# Shaping an antibody interface against a DUF4440 protein

The target was a DUF4440 domain-containing protein from Cyclobacteriaceae. The site comprised strand residues, neighbouring loops and part of a helix, and the binder was an antibody Fv.

Target sequence: MKIFISLLFFFFTASQAYSQSVLPANDVKKAVNKLFEVMESGDRETLSRLLSEDLSYGHSSGLIQSKEAFVDEIIKREPIHLKNIKGREQTVSIVANTAIVRHIFVADGVMPNGEIVPVRIGNCMVWINKEGAWQLLVRQAFKLN

Starting design: VH: QVQLVQSGAEVKKPGSSVKVSCKASGGTFKYLLISWVRQAPGQGLEWMGWIIAILRKSNYAQKFQGRVIITADESSNTAYMELNSLKSEDTAVYYCAKDIYLLIPLDSPDYLGILDIWGQGTMVTVSS VL: DIVLTQTPLSLPVSLGDQASISCRSSQSLLHSNGNTYLHWYLQKPGQSPKLLIYKVSKRASGVPDRFSGSGSGTDFTLKISRVEAEDLGVYFCSQSVQEGTLTFGAGTKLELK

All structures and binding outcomes here came from computation, not measurement.

Binder residues carry H: or L: for the heavy or light chain, target residues have no prefix, and numbering is sequential along each chain. Initially, CDR-H3 reached H59, P79, M111 and R139, while CDR-H1 lay against E73, E78 and P79. Each candidate was built on, and compared with, the template, meaning the best design so far.

## The CDR-H3 loop

When it came to H:L103G with H:G113L, predicted binding got better. The leucine at H:103 had rested against P79, which glycine only grazed, and neither residue at H:113 held a steady target contact. The contacts did not explain the gain, but both mutations entered the template.

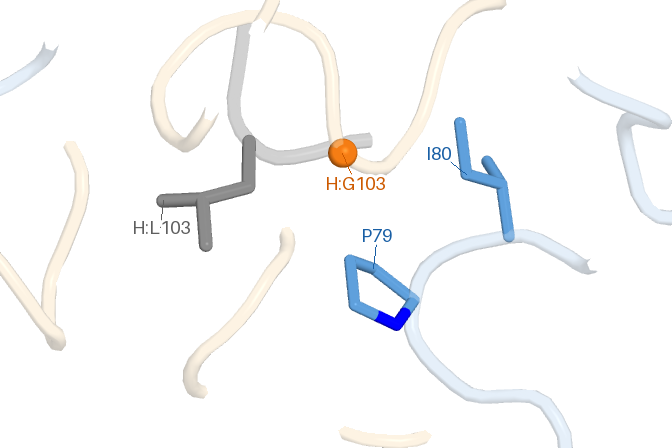
H:L103G near P79 and I80, with the old side chain in gray, the new in orange and target residues in blue. Here and below, any dashes link polar atoms that lie close in one sampled model; some don't hold up in repeat predictions, and the text doesn't count them.

The computed effect of H:D107F on binding was strongly negative. Aspartate had formed a salt bridge with R139 and hydrogen bonds to H59 and the S60 backbone. Phenylalanine lay against I80, L82 and V119 instead, and this hydrophobic contact apparently could not replace the polar network.

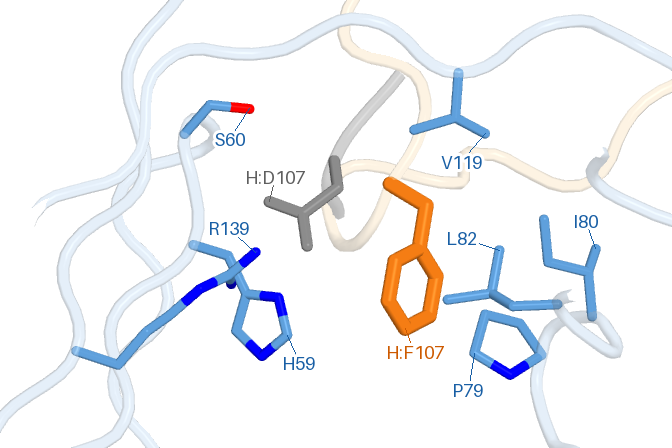
H:D107F with H59, S60, R139, I80, L82 and V119.

Upon H:I100V, H:L102N and H:S108N, the complex was predicted to form more readily. Where the old residues had only brushed the target, H:V100 and H:N108 made backbone hydrogen bonds to N113 and S60, respectively. H:N102 kept the contact with P112. H:P105 now met M111 and H:P109 met S61, although L:E99 lost its salt bridge with K143. A better-seated loop was a plausible cause, and all three mutations were carried forward without individual credit.

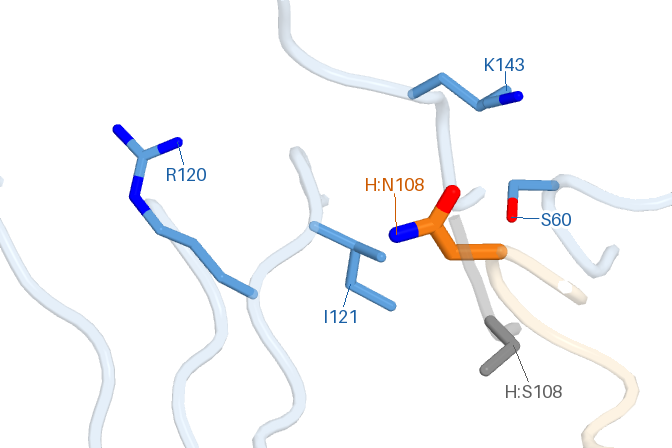
H:S108N with S60, R120, I121 and K143.

## Around E115, E73 and L63

One would have expected the variant with H:I54P, H:Y101W and L:K58Y to bind far more weakly than the template. Previously, H:I54 had touched L63, H:Y101 had hydrogen-bonded to E115, and L:K58 had paired with the same glutamate. No reliable binding geometry emerged, so the new contacts could not be read.

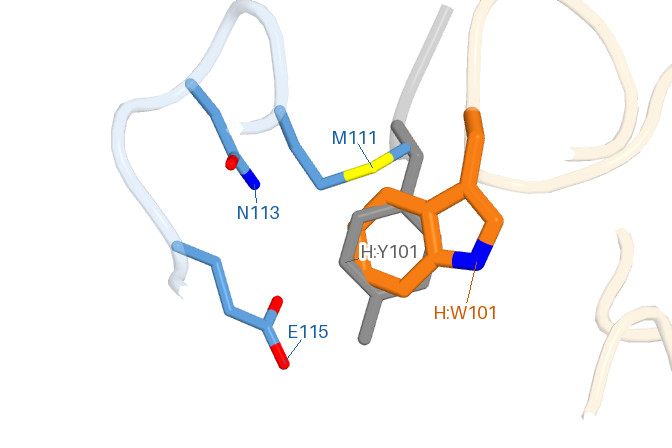
H:Y101W with M111, N113 and E115.

With H:Y31R and H:V100I, the modelled association seemed to deteriorate sharply. Tyrosine had hydrogen-bonded to E73 while lying across E73, E78 and P79. Arginine made a salt bridge to E73 and still touched P79, but lost E78. H:I100 lacked valine's backbone bond to N113, so either mutation could have contributed.

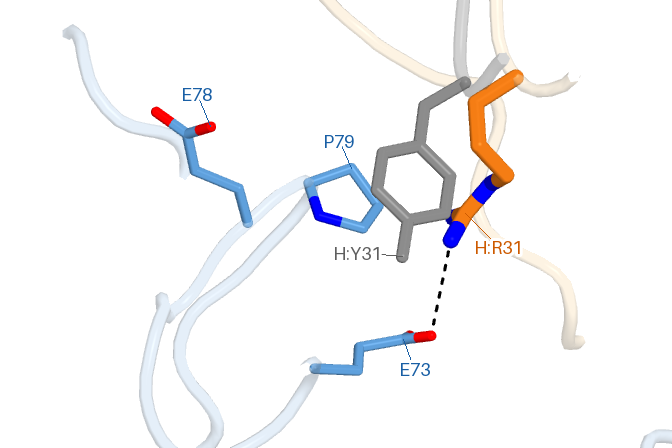
H:Y31R with E73, E78 and P79.

## The tip of CDR-H3

As for H:P105I, predicted binding got worse. Proline had sat against M111, whereas isoleucine only skimmed S61, and nearby backbone bonds rearranged. The rigid ring may have held the loop in a shape that suited the site.

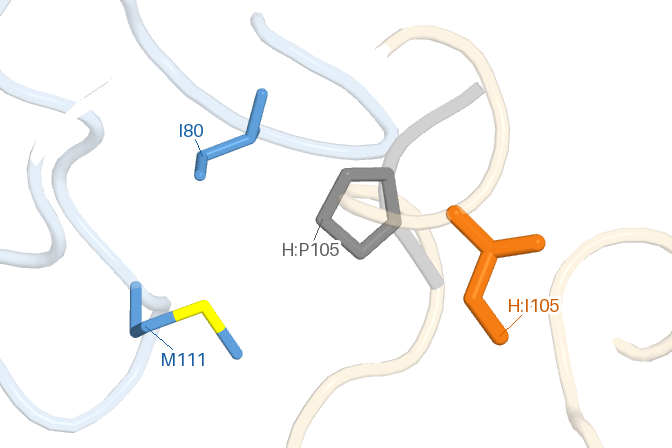
H:P105I with I80 and M111.

The predicted effect of H:P105L with H:D107P was heavily negative. The binder shifted, with H:L105 meeting H59 and P79 instead of M111. H:P107 touched V119 but made none of aspartate's polar bonds, and H:L106 lost its hold on S61 and L63. Relocating a proline probably reshaped the loop, on top of the loss of charge.

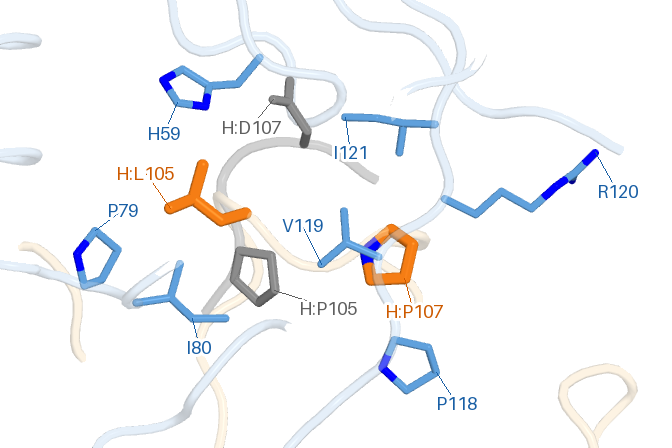
H:D107P and H:P105L near H59, P79, V119 and I121, with the old binder laid onto the new pose.

Upon H:L106S, the modelled complex formed much less readily. Leucine had nestled among H59, L63 and P79, with its backbone bonded to S61. Serine kept only H59, and H:P105, H:N108 and H:P109 also lost contacts. This suggested that leucine's nonpolar bulk anchored the surrounding loop.

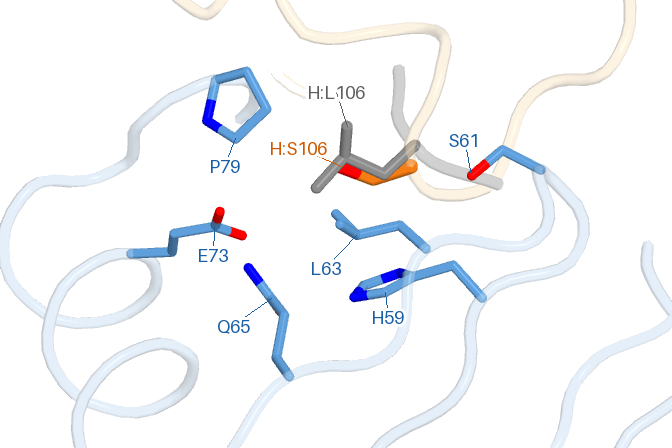
H:L106S with H59, S61, L63 and P79.

The variant with H:I104L, H:L106Q and L:Y54K was expected to bind much more weakly. H:L104 gained contact with P79, I80 and V119, and glutamine preserved the contacts at H:106 while adding a hydrogen bond to E73. However, L:K54 lost tyrosine's hydrogen bond and packing with E115. That loss, or placing a polar amide beside L63 and P79, may have outweighed the additions.

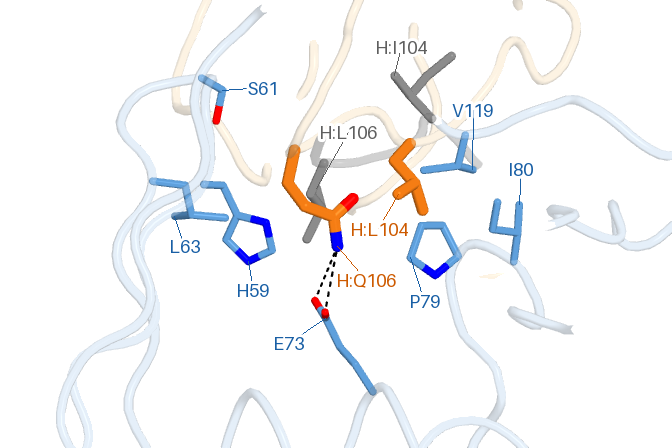
H:L106Q and H:I104L with H59, L63, E73, P79, I80 and V119.

With H:Y31W, H:L106N and L:Y54T, predicted association seemed to fall off steeply. Tryptophan retained E78 and P79 and reached L63, but gave up the E73 hydrogen bond. H:N106 bonded to E73 while losing L63 and S61, and L:T54 left E115. Several regions changed together, so no single cause stood out.

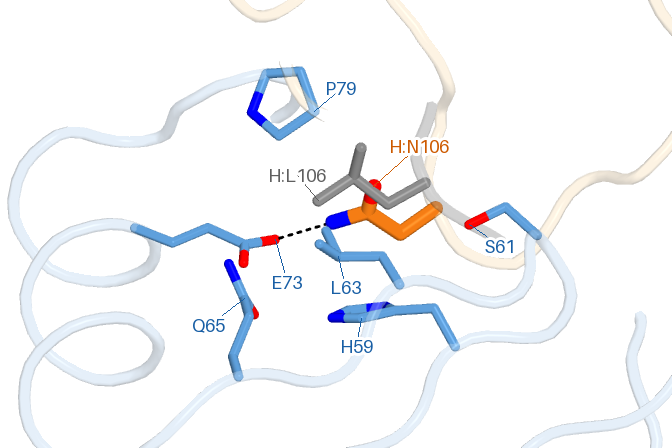
H:L106N with H59, S61, L63, E73 and P79.

When it came to H:Y101V with H:L106I, computed binding got far worse. Valine kept M111 but lost tyrosine's contacts with N113 and E115. Isoleucine retained H59 and L63 without P79 or the backbone bonds to S61. Branching close to the backbone may have fitted poorly, though that mutation was not isolated.

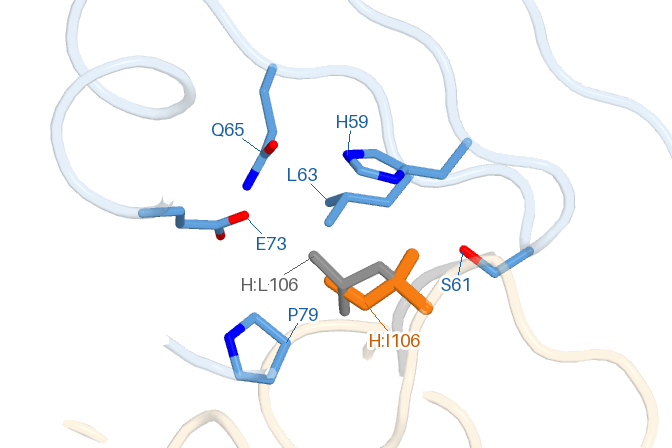
H:L106I with H59, S61, L63 and P79.

The modelled effect of H:L106W, H:D107K and L:K55R was severely negative, and no trustworthy pose was obtained. Formerly, H:L106 had fitted between L63 and P79, H:D107 had paired with R139, and L:K55 with E115. Crowding by tryptophan and repulsion between lysine and R139 were possible explanations.

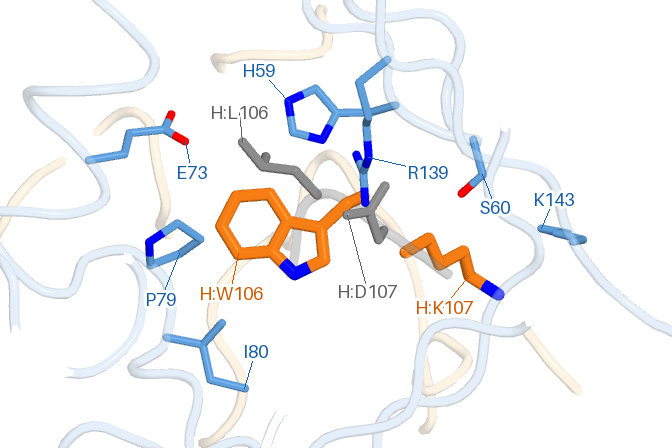
H:L106W and H:D107K with H59, E73, P79 and R139.

Upon H:I104L alone, the complex was predicted to form less readily. A faint contact with P79 became a faint one with I80. Elsewhere, H:Y101 lost packing with E115, H:P105 with M111 and H:P109 with S61, suggesting that this residue mattered through the loop's shape.

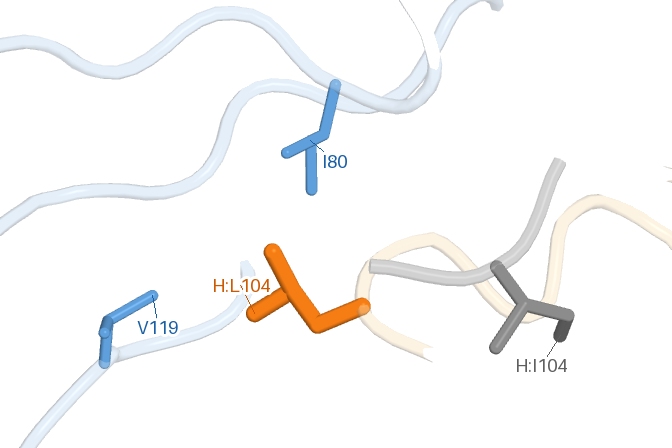
H:I104L near I80 and V119, with the old binder laid onto the new pose.

## CDR-H1 and CDR-H2

One would have expected the variant with H:Y31F and H:I54N to bind far more weakly. Phenylalanine stayed against E78 and P79 but, lacking a hydroxyl, lost E73. Asparagine scarcely reached L63, which isoleucine had covered. Either loss could have been responsible.

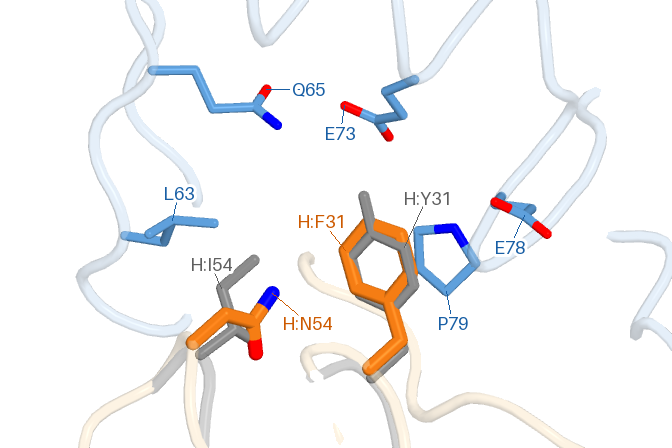
H:Y31F and H:I54N with L63, E73, E78 and P79.

With H:Y31R alone, the computed association seemed to deteriorate greatly. Arginine formed its salt bridge with E73 but abandoned E78 and P79, while H:T28 lost its hydrogen bond to E78 and H:L55 left L63. Even beside glutamates, a positive charge apparently could not substitute for tyrosine's ring and hydroxyl.

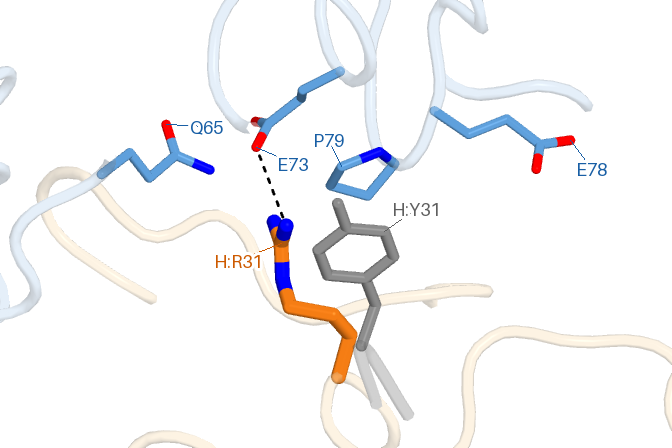
H:Y31R with Q65, E73, E78 and P79.

## The return of the CDR-H3 loop

As for H:P109T, predicted binding got worse. Proline had leaned on S61, whereas threonine merely brushed S60 and K143. H:D107 lost contact with I121 and the light chain loosened around E115, perhaps because proline had been restraining the loop.

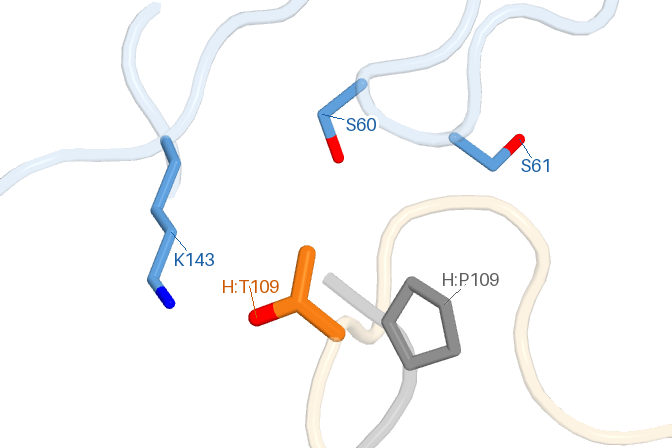
H:P109T with S60, S61 and K143.

The predicted effect of H:D110F was positive. Aspartate had paired with K143 in the starting design but had no steady partner in the template. Phenylalanine settled against M111, whose nonpolar, polarizable side chain suits an aromatic ring, and H:N108 gained hydrogen bonds to S60 and the R120 backbone. These additions probably explained the gain, and the mutation was kept.

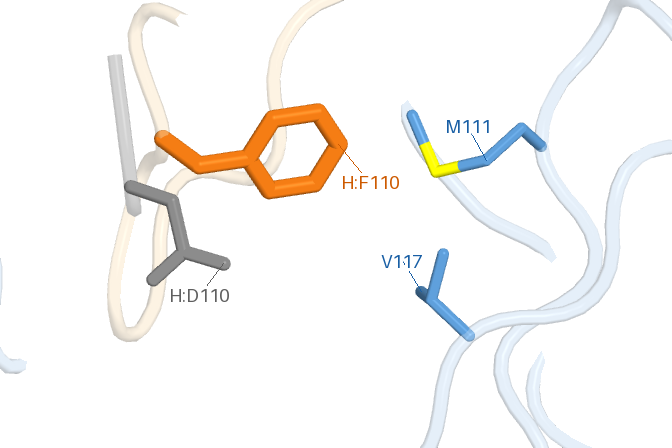
H:D110F with M111 and V117.

## What the target wanted

The best design carried H:I100V, H:L102N, H:L103G, H:S108N, H:D110F and H:G113L. It had a confidently modelled interface and was predicted to bind far better than the start.

Final design: VH: QVQLVQSGAEVKKPGSSVKVSCKASGGTFKYLLISWVRQAPGQGLEWMGWIIAILRKSNYAQKFQGRVIITADESSNTAYMELNSLKSEDTAVYYCAKDVYNGIPLDNPFYLLILDIWGQGTMVTVSS VL: DIVLTQTPLSLPVSLGDQASISCRSSQSLLHSNGNTYLHWYLQKPGQSPKLLIYKVSKRASGVPDRFSGSGSGTDFTLKISRVEAEDLGVYFCSQSVQEGTLTFGAGTKLELK

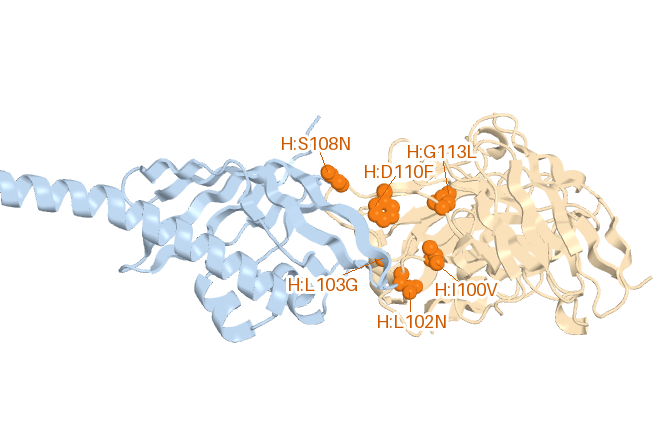
The final complex, with the target pale blue, the binder pale orange and side chains that differ from the start as orange spheres.

The predictions favored an interface carried by leucine at H:106 among H59, L63 and P79, aspartate at H:107 facing H59 and R139, and tyrosine at H:31 spanning E73, E78 and P79. Around these, they favored prolines at H:105 and H:109, isoleucine at H:104, and phenylalanine at H:110 against M111. Asparagine at H:108, tyrosine at H:101 beside E115 and isoleucine at H:54 against L63 also appeared suitable, though they were only varied in combination.

They disfavored a small polar residue at H:106, loss of the charge at H:107, arginine at H:31 and replacement of either proline. A new salt bridge or hydrophobic contact did not help predicted binding when it displaced these anchors.